# Antibody recognition of a bacterial Rieske domain-containing protein

The target was a bacterial Rieske domain-containing protein, possibly one domain of a longer chain. Its site comprised strands, a short helix and loops, where acidic side chains lay among hydrophobic ones.

Target sequence: MFNYRRLEEDQVDYVTVASIDELVDGERLIFEIDELPVALFFLGGQYYAIADLCSHDDGPVAEGELEGLEIACPRHGARFNLETGEAQTLPAVVDIPAYPVRVVGDEIQIGLPLEEG

Starting antibody Fv: VH: EVQLVQSGAEVKKPGASVKVSCKASGYTFTDHFMHWVRQAPGQGLEWIGGIFPFSGDTKYRQKFQGRVTMTADTSTSTVYMELSSLRSEDTAVYYCARDSRPSYGYYTAYALDVWGQGTLVTVSS VL: DVQVTQSPSSLSASVGDRVTITCRSSQSLLRPLGFNALSWYLHKPGKAPQLLIYEASNRASGVPDRFSGSGSGTDFTLTISSLQPEDFATYYCMQSLKRLFTFGQGTKVEIK

Backbone model:
Amino acid sequence: MFNYRRLEEDQVDYVTVASIDELVDGERLIFEIDELPVALFFLGGQYYAIADLCSHDDGPVAEGELEGLEIACPRHGARFNLETGEAQTLPAVVDIPAYPVRVVGDEIQIGLPLEEG
Amino acid sequence: EVQLVQSGAEVKKPGASVKVSCKASGYTFTDHFMHWVRQAPGQGLEWIGGIFPFSGDTKYRQKFQGRVTMTADTSTSTVYMELSSLRSEDTAVYYCARDSRPSYGYYTAYALDVWGQGTLVTVSS
Amino acid sequence: DVQVTQSPSSLSASVGDRVTITCRSSQSLLRPLGFNALSWYLHKPGKAPQLLIYEASNRASGVPDRFSGSGSGTDFTLTISSLQPEDFATYYCMQSLKRLFTFGQGTKVEIK
Repeated sequence: MFNYRRLEEDQVDYVTVASIDELVDGERLIFEIDELPVALFFLGGQYYAIADLCSHDDGPVAEGELEGLEIACPRHGARFNLETGEAQTLPAVVDIPAYPVRVVGDEIQIGLPLEEG
Repeated sequence: EVQLVQSGAEVKKPGASVKVSCKASGYTFTDHFMHWVRQAPGQGLEWIGGIFPFSGDTKYRQKFQGRVTMTADTSTSTVYMELSSLRSEDTAVYYCARDSRPSYGYYTAYALDVWGQGTLVTVSS
Repeated sequence: DVQVTQSPSSLSASVGDRVTITCRSSQSLLRPLGFNALSWYLHKPGKAPQLLIYEASNRASGVPDRFSGSGSGTDFTLTISSLQPEDFATYYCMQSLKRLFTFGQGTKVEIK
């Protein structure tokens, strides 16, 4: 399961990535947090964050076409739900990580699951 | 080759309006914000505002709010800036400039990487 | 509003000189992911401005190695290591936080 929006607050580490003034509705930002590829979307007044990795071919997905809250991998058309990370269509059968997003003041923060080494 | 080509020089009277065009080529027009910057004689560069051609969303510097309107025509890949209620201090060269960061690309600092040739607007009575 | 102030406002230099221009911001330009929202431009009369440096220290494509940018947070420097005849121009820094851009007042580099 990769829907990390369901984790409790003490199970995630929130990282500031941008300010609210850096996205207009319909934009997305693609970046890395410690080599983790992440995409942040602002759609319909809400923020969504997913791993920028298509589970079908491990290539980037976030430059694909949006239809509602589904992102289509630009290479093979595999679709993922932005809110949950769930694979919606073949050829993808494995979900991708979806991260909780919160706004504190004017900071946009992404919650990463805590990993103990 | 990425190019921005602007409309020609304009002479206007105080109180009139001017509309300057900026035609883009060589890249996906709707992927980049387009900005307008001016330089009055003897002055530095002054950012006026910008437009996201995909949505038509705009941001304007406070001092121009209410006098400036930016629009985009995606069918011709052209951005327009209209400045109304012209005054003599609006005499300047007006530049369009492309935001370096695409709306779907990797997050980097914004910069103005491609500039139009400039349009002289002269406001005199 | 974020203010940026350049120093000096003008300078005279000879070909071959090392030239240093500073830009100070009223608030930090360091973004959470570690880049600075500052760029440098060259502007000659009758020409469009030209991007030299983005993210404080990265040379834009085609910009000669003699141009370098440094600094982080609030204090930034543009250095021209060996001034060439084509470098006599006015230089501007620009802050780009939140897509509300502000230019410094400019530094005019003149022949001595």

Antibody residues are marked HC (heavy chain) or LC (light chain), and unmarked residues belong to the target. Numbering is sequential along each chain. All structures and changes in binding were computed, with nothing measured in the laboratory.

In the starting model, HC CDR3 lay along Glu27 to Phe31, while the light chain formed salt bridges with Asp21, Glu22, Glu27 and Asp106. Each candidate was made from and compared with the parent, the best design up to that point.

## HC Y107K/LC P32L

HC Y107K/LC P32L was predicted to destabilize the complex greatly. HC Tyr107 had rested against Ala18, Glu22, Leu29 and Phe31, hydrogen-bonding to Glu22 and, backbone to backbone, to Ile30. LC Pro32 had covered Thr16 and Val17. The candidate could not be placed reliably, so its own contacts were unknown.

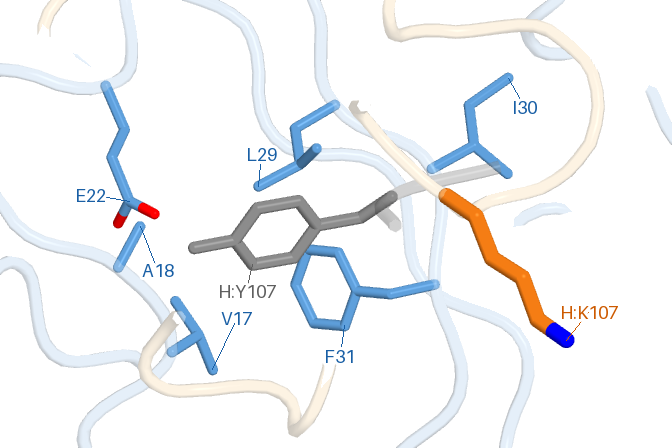
HC Y107K is shown with the old side chain gray, the new one orange and target residues, including Glu22, Leu29 and Phe31, blue. Dashes in these pictures mark polar contacts in a single prediction; the description keeps to bonds found in a majority of the models.

## HC Y107I/LC R99S

The candidate carrying HC Y107I/LC R99S was predicted to bind far more weakly. It gave up both the tyrosine ring and the salt bridge from LC Arg99 to Glu27. Either loss could have mattered, and no dependable binding geometry emerged.

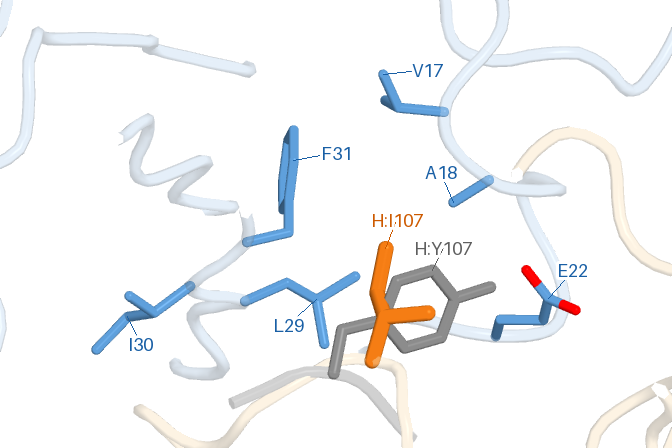
HC Y107I is shown with Ala18, Glu22, Leu29 and Phe31.

## HC Y104W/LC P32V

Weaker binding was predicted for HC Y104W/LC P32V. HC Trp104 kept the tyrosine's contact with Arg28 and also reached Glu63, while HC Phe54 met Gly26. However, LC Val32 held only Thr16, LC Leu33 lost Val17, and HC Tyr107 lost Ala18. Looser packing on that strand may have outweighed the gains.

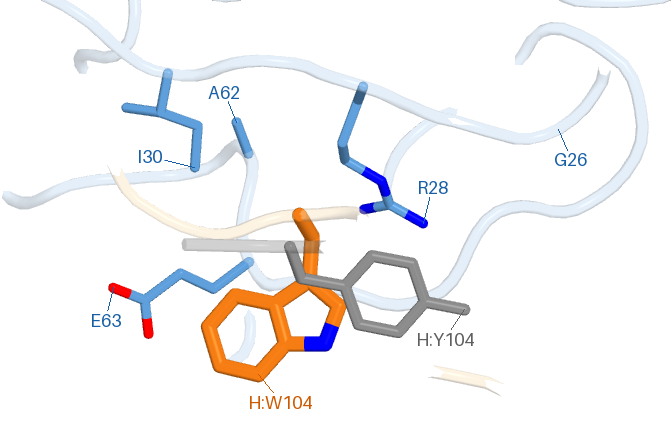
HC Y104W is shown with Arg28, Ile30 and Glu63.

## HC G105L/LC K98H

HC G105L/LC K98H was predicted to destabilize the complex severely, and its orientation was uncertain. HC Gly105 had only grazed Ile30 and Glu63, whereas LC Lys98 had paired with Asp21 and Asp106. Histidine, shorter and mostly neutral, would probably sustain those salt bridges poorly, although the leucine may also have contributed.

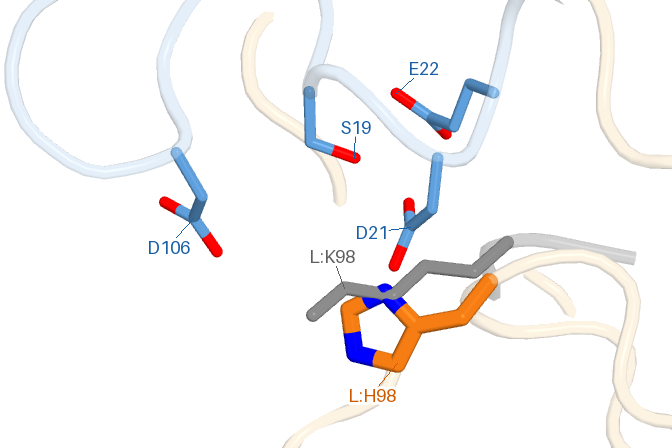
LC K98H is shown with Ser19, Asp21, Glu22 and Asp106.

## HC Y110H/LC L33T

With HC Y110H/LC L33T, the antibody was predicted to bind more weakly. HC Tyr110 had hydrogen-bonded to the Glu22 backbone, and LC Leu33 had nestled against Val17 and Phe31. The smaller replacements might have fallen short of these partners, but the model was too uncertain to show it.

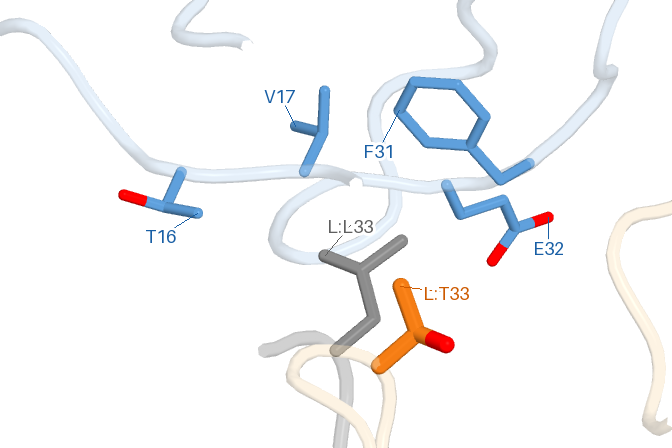
LC L33T is shown with Val17 and Phe31.

## HC Y107R/LC R31N

HC Y107R/LC R31N left predicted binding essentially unchanged, and the starting design remained the parent. HC Arg107 merely brushed Ile30, and LC Asn31 lost the salt bridge to Glu22. New contacts may have compensated: HC Asp57 met Val24, HC Arg101 hydrogen-bonded to the Arg28 backbone, and HC Tyr110 switched from the backbone of Glu22 to its side chain. HC Tyr107 was thus replaceable in at least this setting.

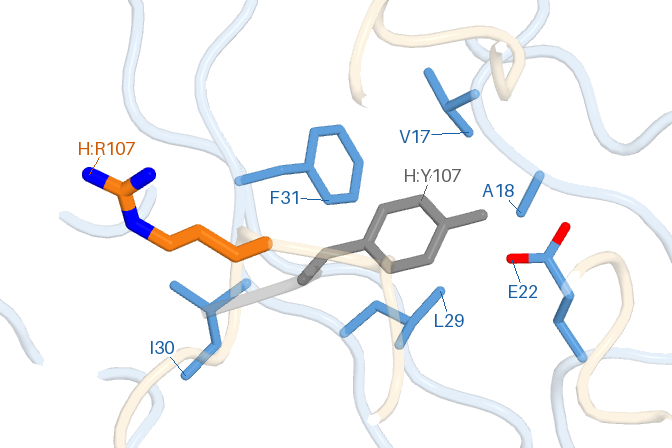
HC Y107R is shown with Glu22, Leu29, Ile30 and Phe31.

## HC G105R/HC Y106L

HC G105R/HC Y106L was predicted to stabilize the complex and became the parent. HC Arg105 formed a salt bridge with Glu32, which glycine could not offer. HC Leu106 only skimmed Ile30, where the tyrosine had packed against Ile30 and Phe31.

The antibody also shifted. HC Phe33 gained Glu27, and HC Phe52 and HC Phe54 gained Gly26, while HC Ser103, HC Tyr104 and HC Tyr107 lost Glu27, Arg28 and Ala18, respectively. Both the charge pairing and the new seating may have helped.

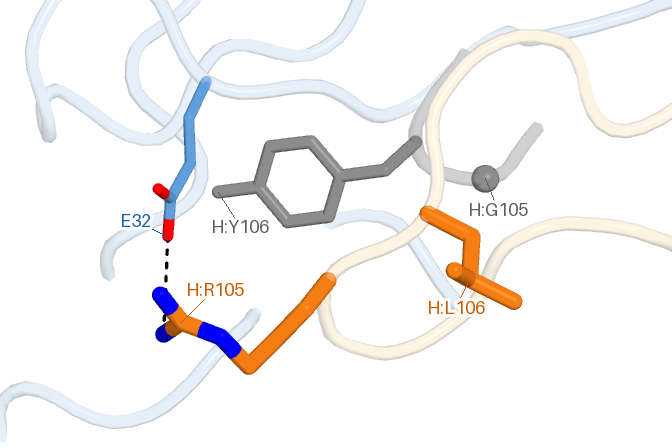
HC G105R/HC Y106L is shown with Glu32, the old binder overlaid on the new pose.

## HC D57G/HC L106P

Tighter binding was predicted for HC D57G/HC L106P, and both edits were carried forward. HC Gly57 largely gave up the aspartate's contact with Val24, which HC Lys59 now packed against. HC Pro106, like the leucine, scarcely reached Ile30. HC Tyr110 moved its hydrogen bond to the Glu22 side chain, LC Pro32 lost Ala18, and LC Lys98 gained Ser19 but lost its salt bridge to Asp21. Removing a carboxylate near an acidic surface plausibly helped, as might stiffening the loop with proline.

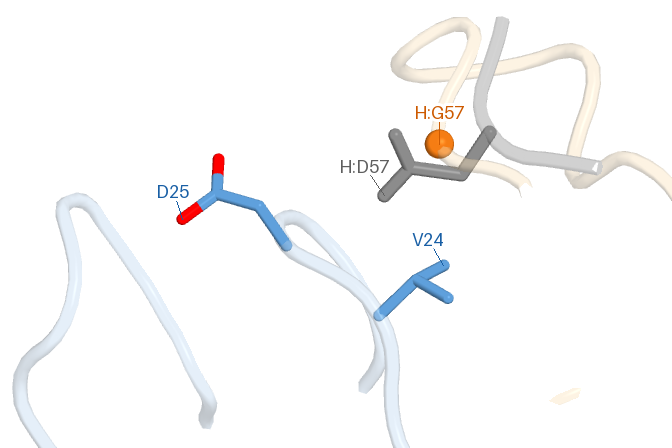
HC D57G is shown with Val24 and Asp25.

## LC K98S/LC R99M

LC K98S/LC R99M was predicted to bind much more weakly and yielded no credible arrangement. In the parent, LC Lys98 had paired with Asp106 and touched Ser19 and Asp21, while LC Arg99 had paired with Glu27 and leaned on Glu22. Neutral side chains could form neither salt bridge, a likely reason for the decline.

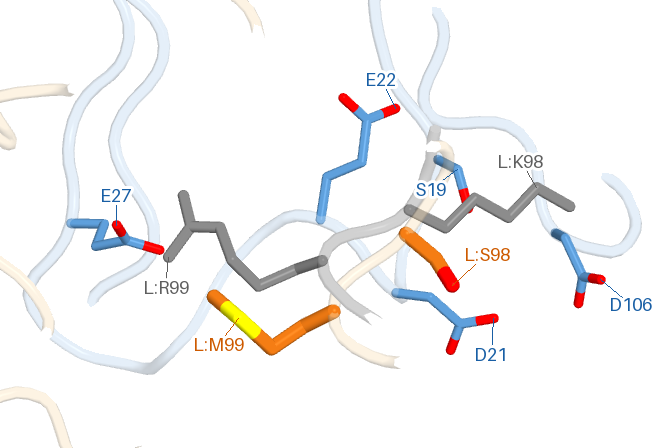
LC K98S/LC R99M is shown with Asp21, Glu22, Glu27 and Asp106.

## HC H32R/LC L100R

The pair HC H32R/LC L100R was predicted to stabilize the complex and was kept. HC Arg32, like the histidine, made no lasting contact. LC Arg100 came just within reach of Asp21, where the leucine had lacked a steady partner, and LC Lys98 stopped packing there. These contacts did not explain the gain, though longer-range attraction to the acidic target might have.

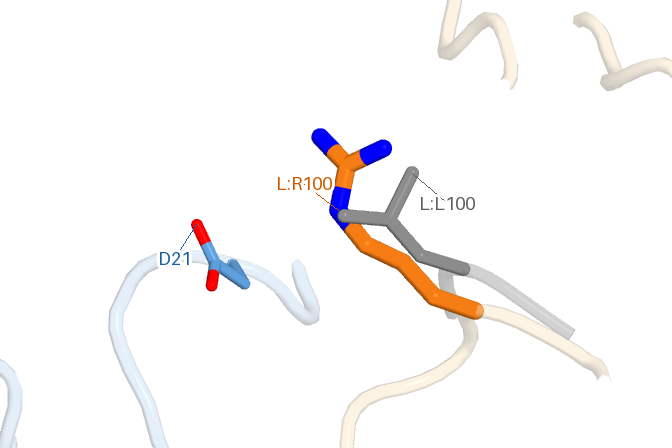
LC L100R is shown with Asp21.

## HC Y104M/LC P32Q

HC Y104M/LC P32Q was predicted to bind more weakly than the new parent. HC Met104 retained the tyrosine's contact with Glu63, and LC Gln32 added Ala18 to Thr16 and Val17. The contacts offered no clear cause; losing the proline's rigidity or the aromatic ring may have been costly.

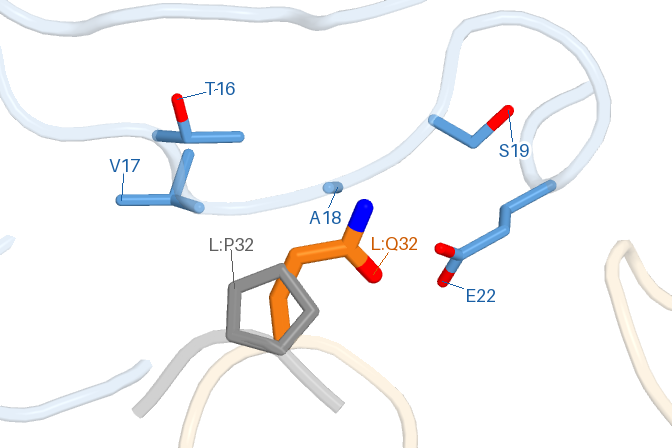
LC P32Q is shown with Thr16, Val17 and Ala18.

## LC P32H/LC L33F

A less stable complex was predicted for LC P32H/LC L33F. LC His32 made only glancing contact with the strand that proline had packed against. LC Phe33 kept Phe31 but exchanged Ile33 for Val17, and LC Lys98 regained Asp21. The two larger rings may have fitted this patch less snugly.

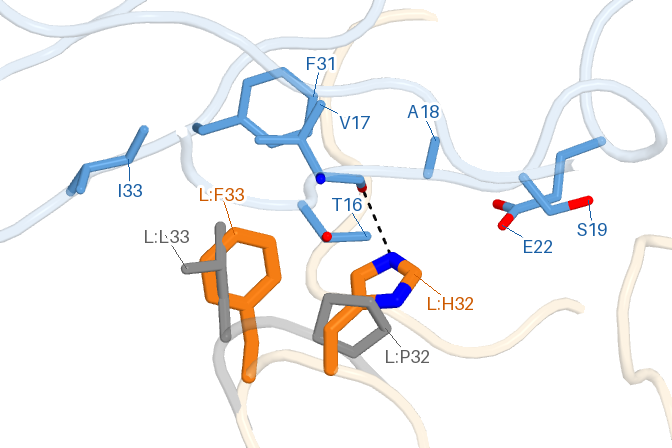
LC P32H/LC L33F is shown with Thr16, Val17, Phe31 and Ile33.

## HC Y110R/LC R100K

HC Y110R/LC R100K was predicted to destabilize the complex sharply, leaving no trustworthy placement. HC Tyr110 had both packed against and hydrogen-bonded to Glu22, whereas LC Arg100 had hardly engaged Asp21. Losing the tyrosine seemed the likelier cause, but the edits were not tested separately.

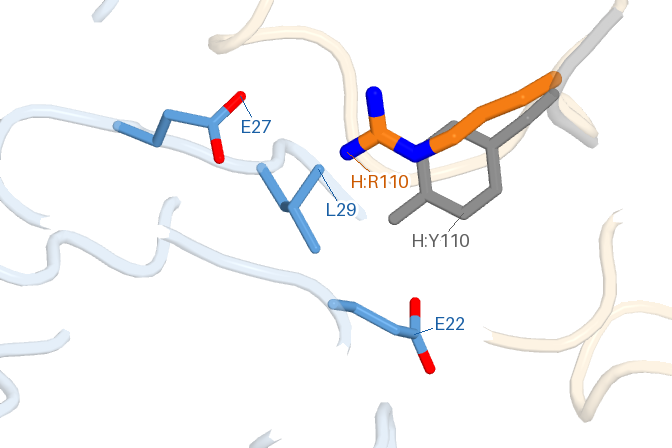
HC Y110R is shown with Glu22, Glu27 and Leu29, the candidate overlaid on the parent's pose.

## HC F33R/HC Y104R

Far weaker binding was predicted for HC F33R/HC Y104R. HC Arg33 traded packing on Val24 for a salt bridge with Glu27, and HC Arg104 only grazed Ile30 and Glu63. HC Tyr110 stopped packing against Glu22, although LC Lys98 recovered Asp21. The added charge apparently could not repay the lost aromatic packing.

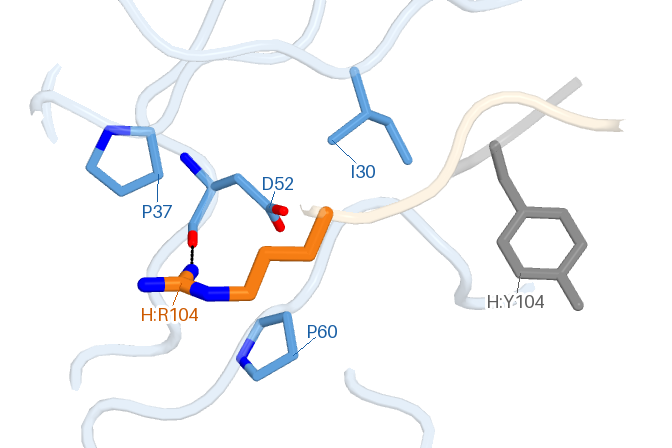
HC Y104R is shown with Ile30, Pro37, Asp52 and Pro60, the old binder overlaid on the new pose.

## HC H32R/HC D57G/HC G105R/HC Y106P/LC L100R

The best design combined these five changes. It was predicted to bind far more tightly than the starting antibody, with moderate confidence in the modelled interface.

Final sequences: VH: EVQLVQSGAEVKKPGASVKVSCKASGYTFTDRFMHWVRQAPGQGLEWIGGIFPFSGGTKYRQKFQGRVTMTADTSTSTVYMELSSLRSEDTAVYYCARDSRPSYRPYTAYALDVWGQGTLVTVSS VL: DVQVTQSPSSLSASVGDRVTITCRSSQSLLRPLGFNALSWYLHKPGKAPQLLIYEASNRASGVPDRFSGSGSGTDFTLTISSLQPEDFATYYCMQSLKRRFTFGQGTKVEIK

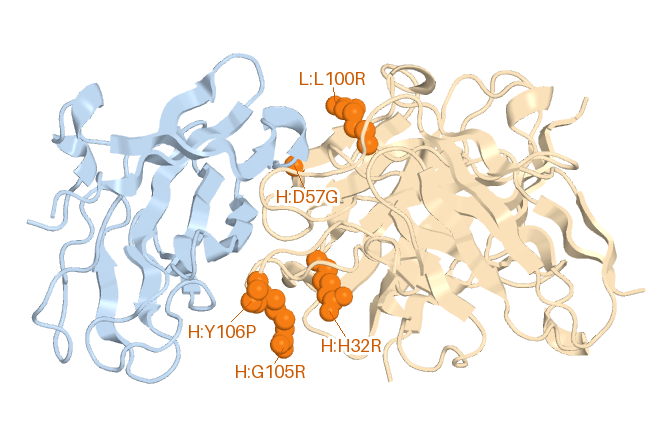
The final complex is shown with the target pale blue, the antibody pale orange and side chains that differ from the start as orange spheres.

The predictions favored basic side chains facing the target's acids: LC Arg31 at Glu22, LC Lys98 at Asp106, and LC Arg99 and HC Arg101 at Glu27. Every retained pair of edits made the antibody more positive, although the salt bridge from HC Arg105 was no longer among the final model's main contacts.

They also favored close packing, with HC Phe33, HC Phe52 and HC Phe54 over Val24 and Gly26, HC Tyr104 at Glu63, and HC Tyr110 hydrogen-bonded to Glu22. Compact nonpolar residues suited the neighboring strands, with LC Pro32 on Thr16 and Val17 and LC Leu33 on Phe31 and Ile33.

Because edits came in pairs, these preferences remained inferences. The changes to avoid appeared to be neutralizing LC Lys98 and LC Arg99, replacing LC Pro32 or LC Leu33, and adding positive charge at the expense of the rings of HC Phe33, HC Tyr104 or HC Tyr110.